# Mutating a helical minibinder against a glyoxalase-family protein

A leucine sits in a loop of the target, a member of the glyoxalase/bleomycin resistance protein/dioxygenase superfamily from Geodermatophilaceae. The binder is a 93-residue helical miniprotein. All structures, and all verdicts on whether binding rises, falls or holds, are computed rather than measured.

Target sequence: MRAGDLYHVGIVTDDLDGVRDEMSELLGYEWTQEVTARTAVCLLGVDTALDLRLVYSRTTPRVELVASLPGNPVWTPAGGSGVHHLGYWSDDLAADRAELEERGFVAEALGQEPGGPAMWGYFAREGAPRIELVSRAMQEYMEQSWRA

Starting binder: DDDDDDEDERDDREVRRLEAQMKKVSRLFEKATDSETAAMYFDIFKALEKRLKKIVENTKDPKRKERYERILERIARELDRYRKQLERRKRRR

Each mutant is built from and compared with the incumbent, the best design so far. Mutations are always in the binder and carry forward only when a mutant becomes the incumbent.

## The binder's two helices

What is the predicted net effect of L28Y, in the first helix, where Leu28 has no reliable contacts because the starting binder lacks a dependable pose? A net loss. The tyrosine mutant does not settle on the target either, so no contact explains the difference.

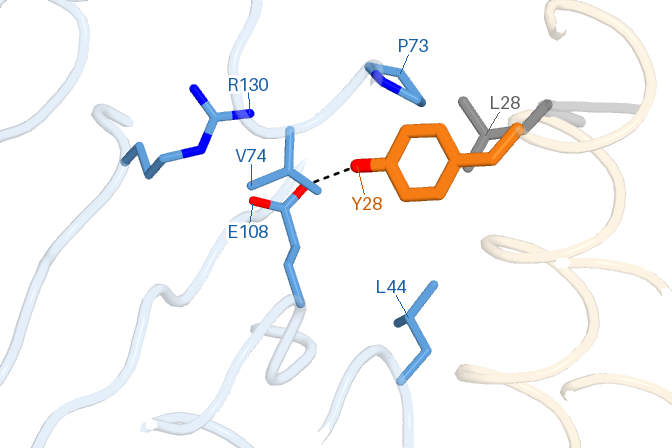
L28Y near target Leu44, Pro73 and Glu108, with the old side chain gray, the new one orange and target residues blue. Only one of the repeated predictions is pictured each time, with dashes for its possible hydrogen bonds; the text goes by what most predictions agree on, which may be fewer bonds.

Is modelled binding tighter or looser after V25M, which replaces a valine in the same helix, also without a known partner? Looser. The placement remains uncertain with the longer methionine, leaving the cause unclear.

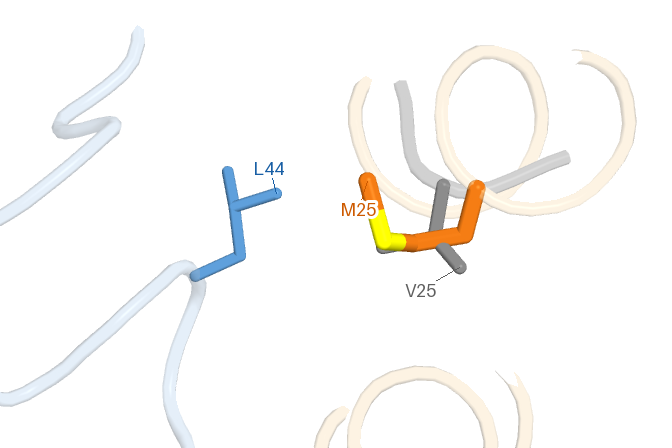
V25M beside target Leu44.

Is predicted affinity lower or higher after L48N, at a second-helix leucine with no established contacts? Much higher, and this mutant becomes the incumbent. The binder now has a well-defined pose, with Asn48 hydrogen-bonded to the backbone of the target's loop leucine, Leu44. A leucine side chain cannot make that bond, so the amide probably helps fix the binder against the loop.

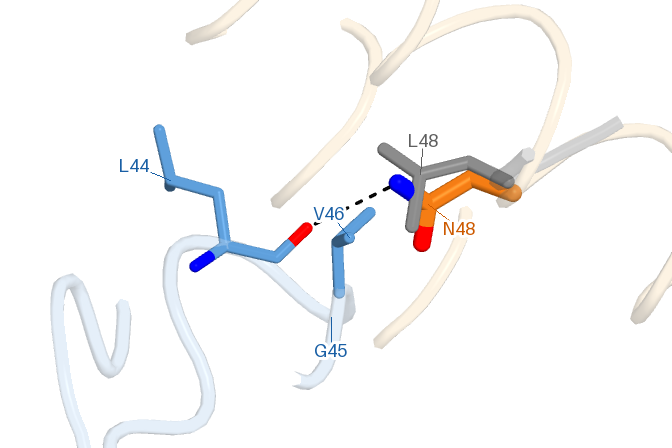
L48N beside target Leu44, Gly45 and Val46.

## The target's charged helix and its loops

Is R17Q a computed gain, loss or wash? The binder's Arg17, in the first helix, lies against Arg97 and Glu101 on a target helix, forming a salt bridge with the glutamate despite the like charge nearby. The mutation is a large loss, and the pose becomes unreliable. Glutamine is shorter and neutral, which suggests that the salt bridge outweighs any repulsion from Arg97.

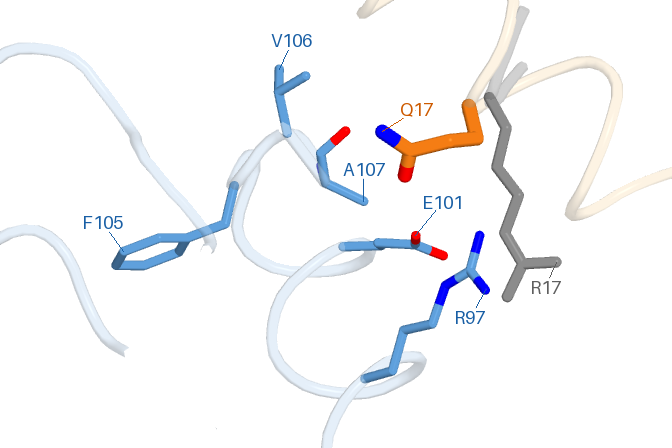
R17Q with target Arg97, Glu101 and Val106.

What does L28Y do to predicted binding now that the binder's Leu28 rests on Pro73 in a target loop? It brings a net loss. Tyr28 keeps the proline contact, reaches target Leu44 and hydrogen-bonds to target Glu108. The added contacts do not explain the decline, though the ring may be too bulky here.

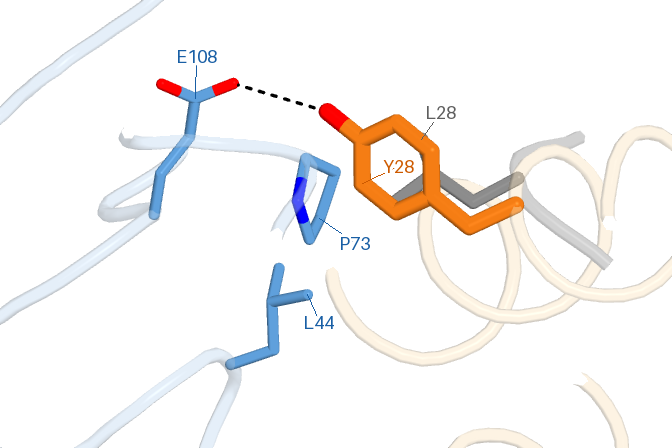
L28Y among target Leu44, Pro73 and Glu108.

Does N48S, which replaces the asparagine bonded to the target's Leu44 backbone, tighten or loosen modelled binding? It loosens it greatly, and no dependable pose remains. Serine can form hydrogen bonds too, but it is probably too short to reach the loop.

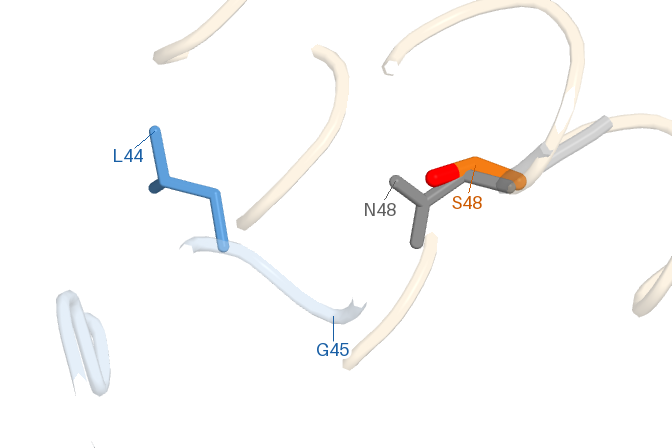
N48S beside target Leu44 and Gly45.

Is expected affinity lower or higher when R17Y replaces the arginine lying against target Arg97 and Glu101? Lower. The binder adopts a different pose, in which Tyr17 touches target Val106, Glu108 and Ala124 and hydrogen-bonds to Glu108. These new partners apparently fail to make up for the arrangement that the salt bridge supported.

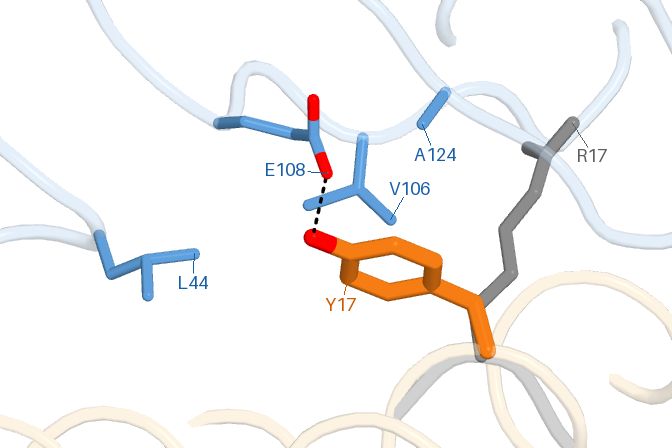
R17Y with target Val106, Glu108 and Ala124, the old binder superimposed on the new pose.

What about R17M, at the same salt-bridging arginine: a predicted gain, loss or wash? A large loss, with no trustworthy placement on the target. Methionine is long and flexible but uncharged. Together with glutamine and tyrosine, it suggests that this position needs positive charge as well as reach.

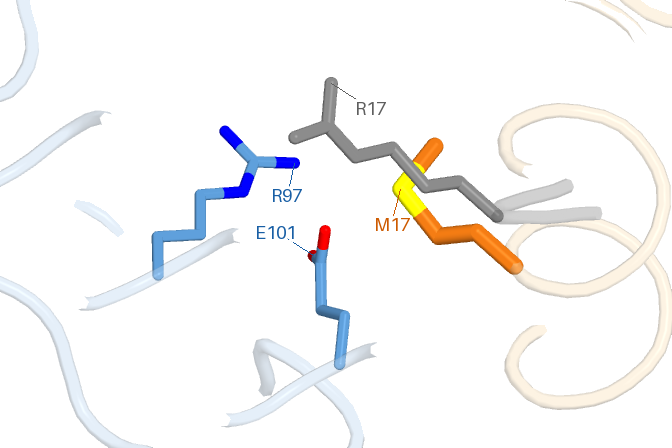
R17M near target Arg97 and Glu101.

## Along the first helix

How does Q21M change computed binding, given that the binder's Gln21 only grazes target Leu44, Gly45, Val106 and Ala107? It gives a net gain and becomes the incumbent. Met21 nestles against Leu44 and the strand residue Val106, hydrophobic neighbors that plausibly suit it better than they suit a polar amide. The gain comes even though binder Val25 loses touch with Leu44 and binder Tyr41 loses a hydrogen bond to the target's Gly71 backbone.

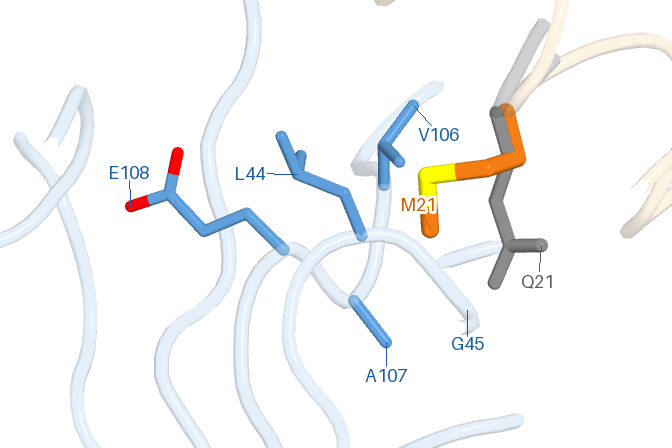
Q21M with target Leu44, Gly45 and Val106.

Is the model's binding tighter or looser after K31R, at a lysine with no lasting target contact? Neither, really, so Lys31 stays. Arg31 forms a salt bridge with target Glu126, but an ion pair at the edge of an interface may earn little in competition with water.

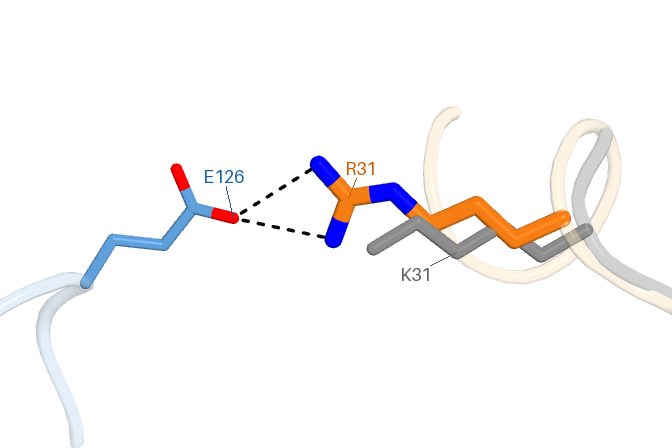
K31R with target Glu126.

Is predicted affinity lower or higher after M21T and R51K together? The binder's Met21 touches target Leu44 and Val106, while Arg51, in the second helix, hydrogen-bonds to the target's Gly45 backbone. Affinity comes out higher, and both mutations enter the incumbent. Thr21 keeps only the Leu44 contact, and Lys51 preserves the backbone bond. Binder Val25 regains Leu44 as binder Ile44 loses it. The helices may sit better around the loop, but neither mutation can be credited alone.

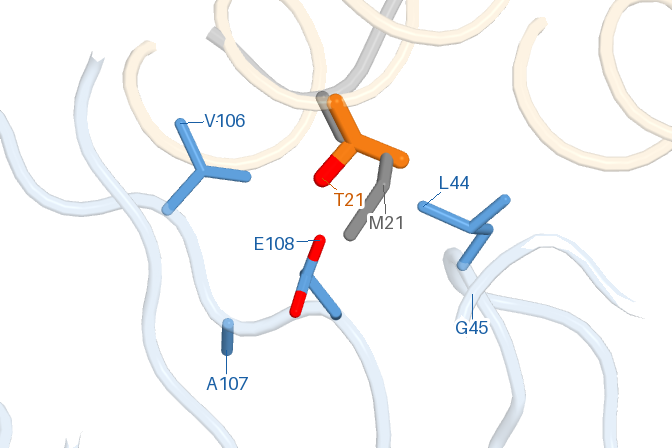
M21T, from the double mutant, near target Leu44, Gly45 and Val106.

On this new background, with binder Leu28 still against target Pro73, is L28Y a modelled gain, loss or wash? A loss again. Tyr28 touches target Leu44 and hydrogen-bonds to Glu108, but it gives up the proline, and binder Lys24 loses its contact with Leu44. The larger ring may disturb packing that leucine leaves intact.

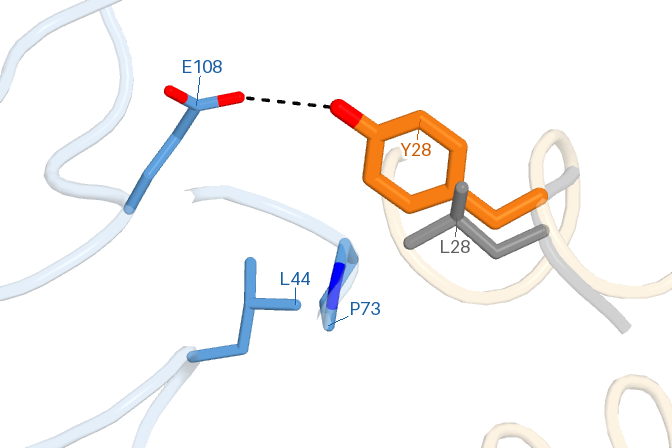
L28Y with target Leu44, Pro73 and Glu108.

What net effect is expected from K31R in this incumbent, whose Lys31 still has no steady partner? Essentially none, and the lysine remains. The salt bridge to target Glu126 reappears, reinforcing the inference that it adds little.

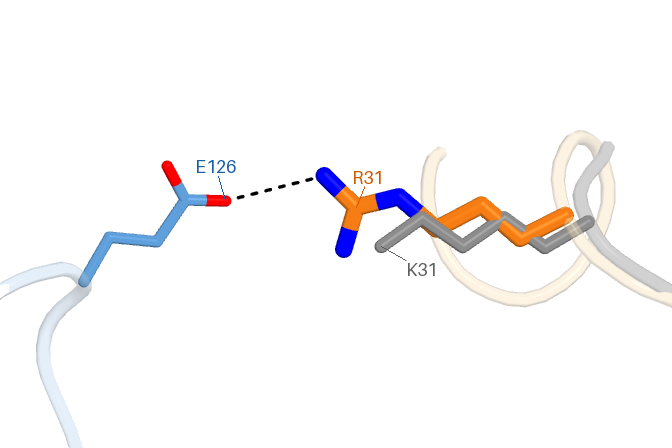
K31R and target Glu126.

Does E19V, at a binder glutamate with no persistent target contact, make computed binding tighter or looser? Neither, and it is not kept. Valine finds no partner either, so the position probably lies outside the interface.

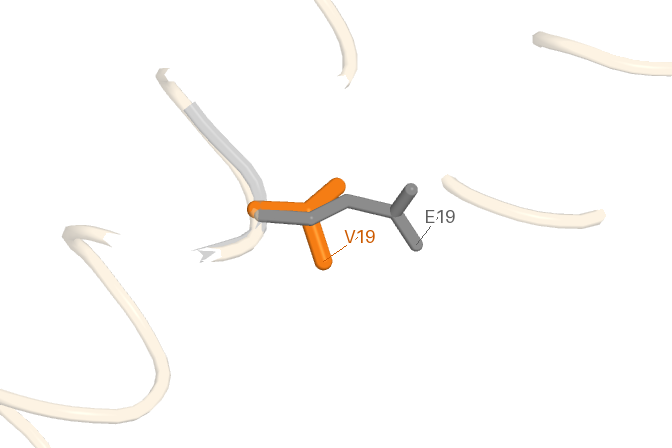
E19V, with no target residue close enough to be drawn.

Is predicted binding lower or higher after T21I, where the binder's threonine leans on target Leu44? It is essentially the same, so Thr21 stays. Ile21 keeps that contact, and binder Ile44 returns to the target leucine. Both side chains branch close to the backbone, and the tie suggests that threonine's hydroxyl is dispensable.

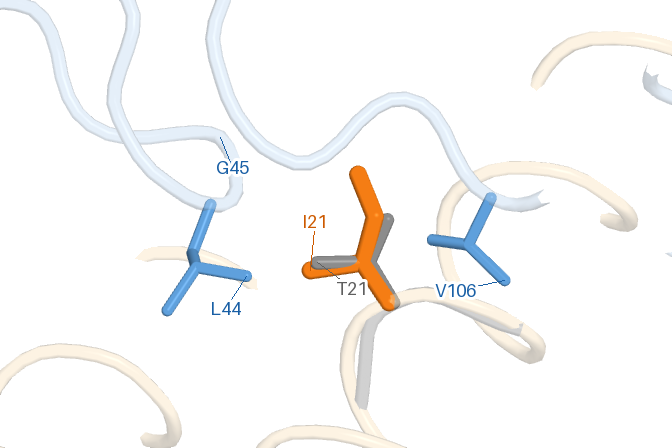
T21I near target Leu44, Gly45 and Val106.

## Along the second helix

Do A47Y and K51R together make a computed gain, loss or wash, when binder Ala47 just brushes target Val46 and Lys51 bonds to the target's Gly45 backbone? A loss. Tyr47 lies against Gly45 and Val46, while Arg51 retains the backbone bond. The ring may crowd the loop, or lysine may be preferable at position 51, but the paired mutations cannot separate these possibilities.

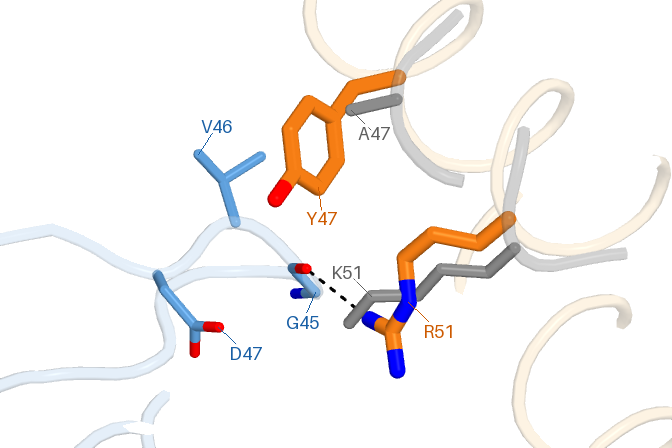
A47Y and K51R beside target Gly45, Val46 and Asp47.

What is the predicted net effect of N48H, which replaces the binder asparagine bonded to the target's Leu44 backbone? A large net loss. His48 keeps that hydrogen bond and adds contact with target Gly45, while binder Ile44 gains contact with Leu44. These contacts do not account for the drop. Perhaps the bulkier ring makes the bond only with poorer geometry.

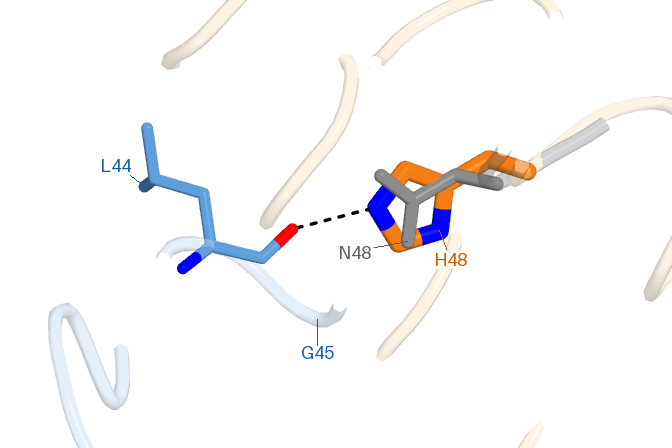
N48H beside target Leu44 and Gly45.

## The whole interface

The best design carries Q21T, L48N and R51K. It is predicted to bind far better than the starting binder, with a well-defined interface.

Its sequence: DDDDDDEDERDDREVRRLEATMKKVSRLFEKATDSETAAMYFDIFKANEKKLKKIVENTKDPKRKERYERILERIARELDRYRKQLERRKRRR

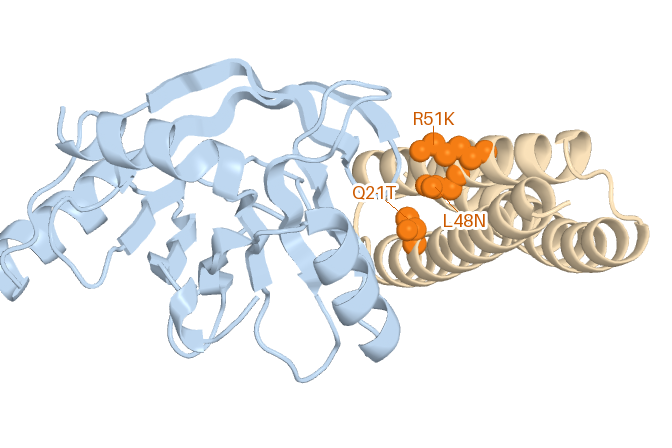
The whole final complex, with the target pale blue, the binder pale orange and side chains that differ from the start as orange spheres.

What does this target want from a binder? The predictions favor one that surrounds the target's Leu44 and hydrogen-bonds to that loop's backbone. Binder position 48 does best with asparagine, far ahead of leucine, serine or histidine. Lys51 supplies a bond to target Gly45, which arginine can also make. Further away, binder position 17 favors arginine, paired with target Glu101, over every neutral replacement tried.

The binder's Thr21, Lys24 and Val25 cover target Leu44. At position 21, methionine improves on glutamine, and threonine and isoleucine perform alike. Lys24 also touches target Val106 and forms a salt bridge with Glu108. Binder Leu28 and Tyr41 rest on target Pro73, and binder Ile44 on target Val46, although positions 24, 41 and 44 are untested by mutation.

The predictions argue against tyrosine at binder position 28 and against combining Tyr47 with Arg51, and they show no benefit from the mutations at 19 and 31. They favor preserving Arg17 and Asn48, with close packing around the target's leucine, over simply adding bulk or contacts.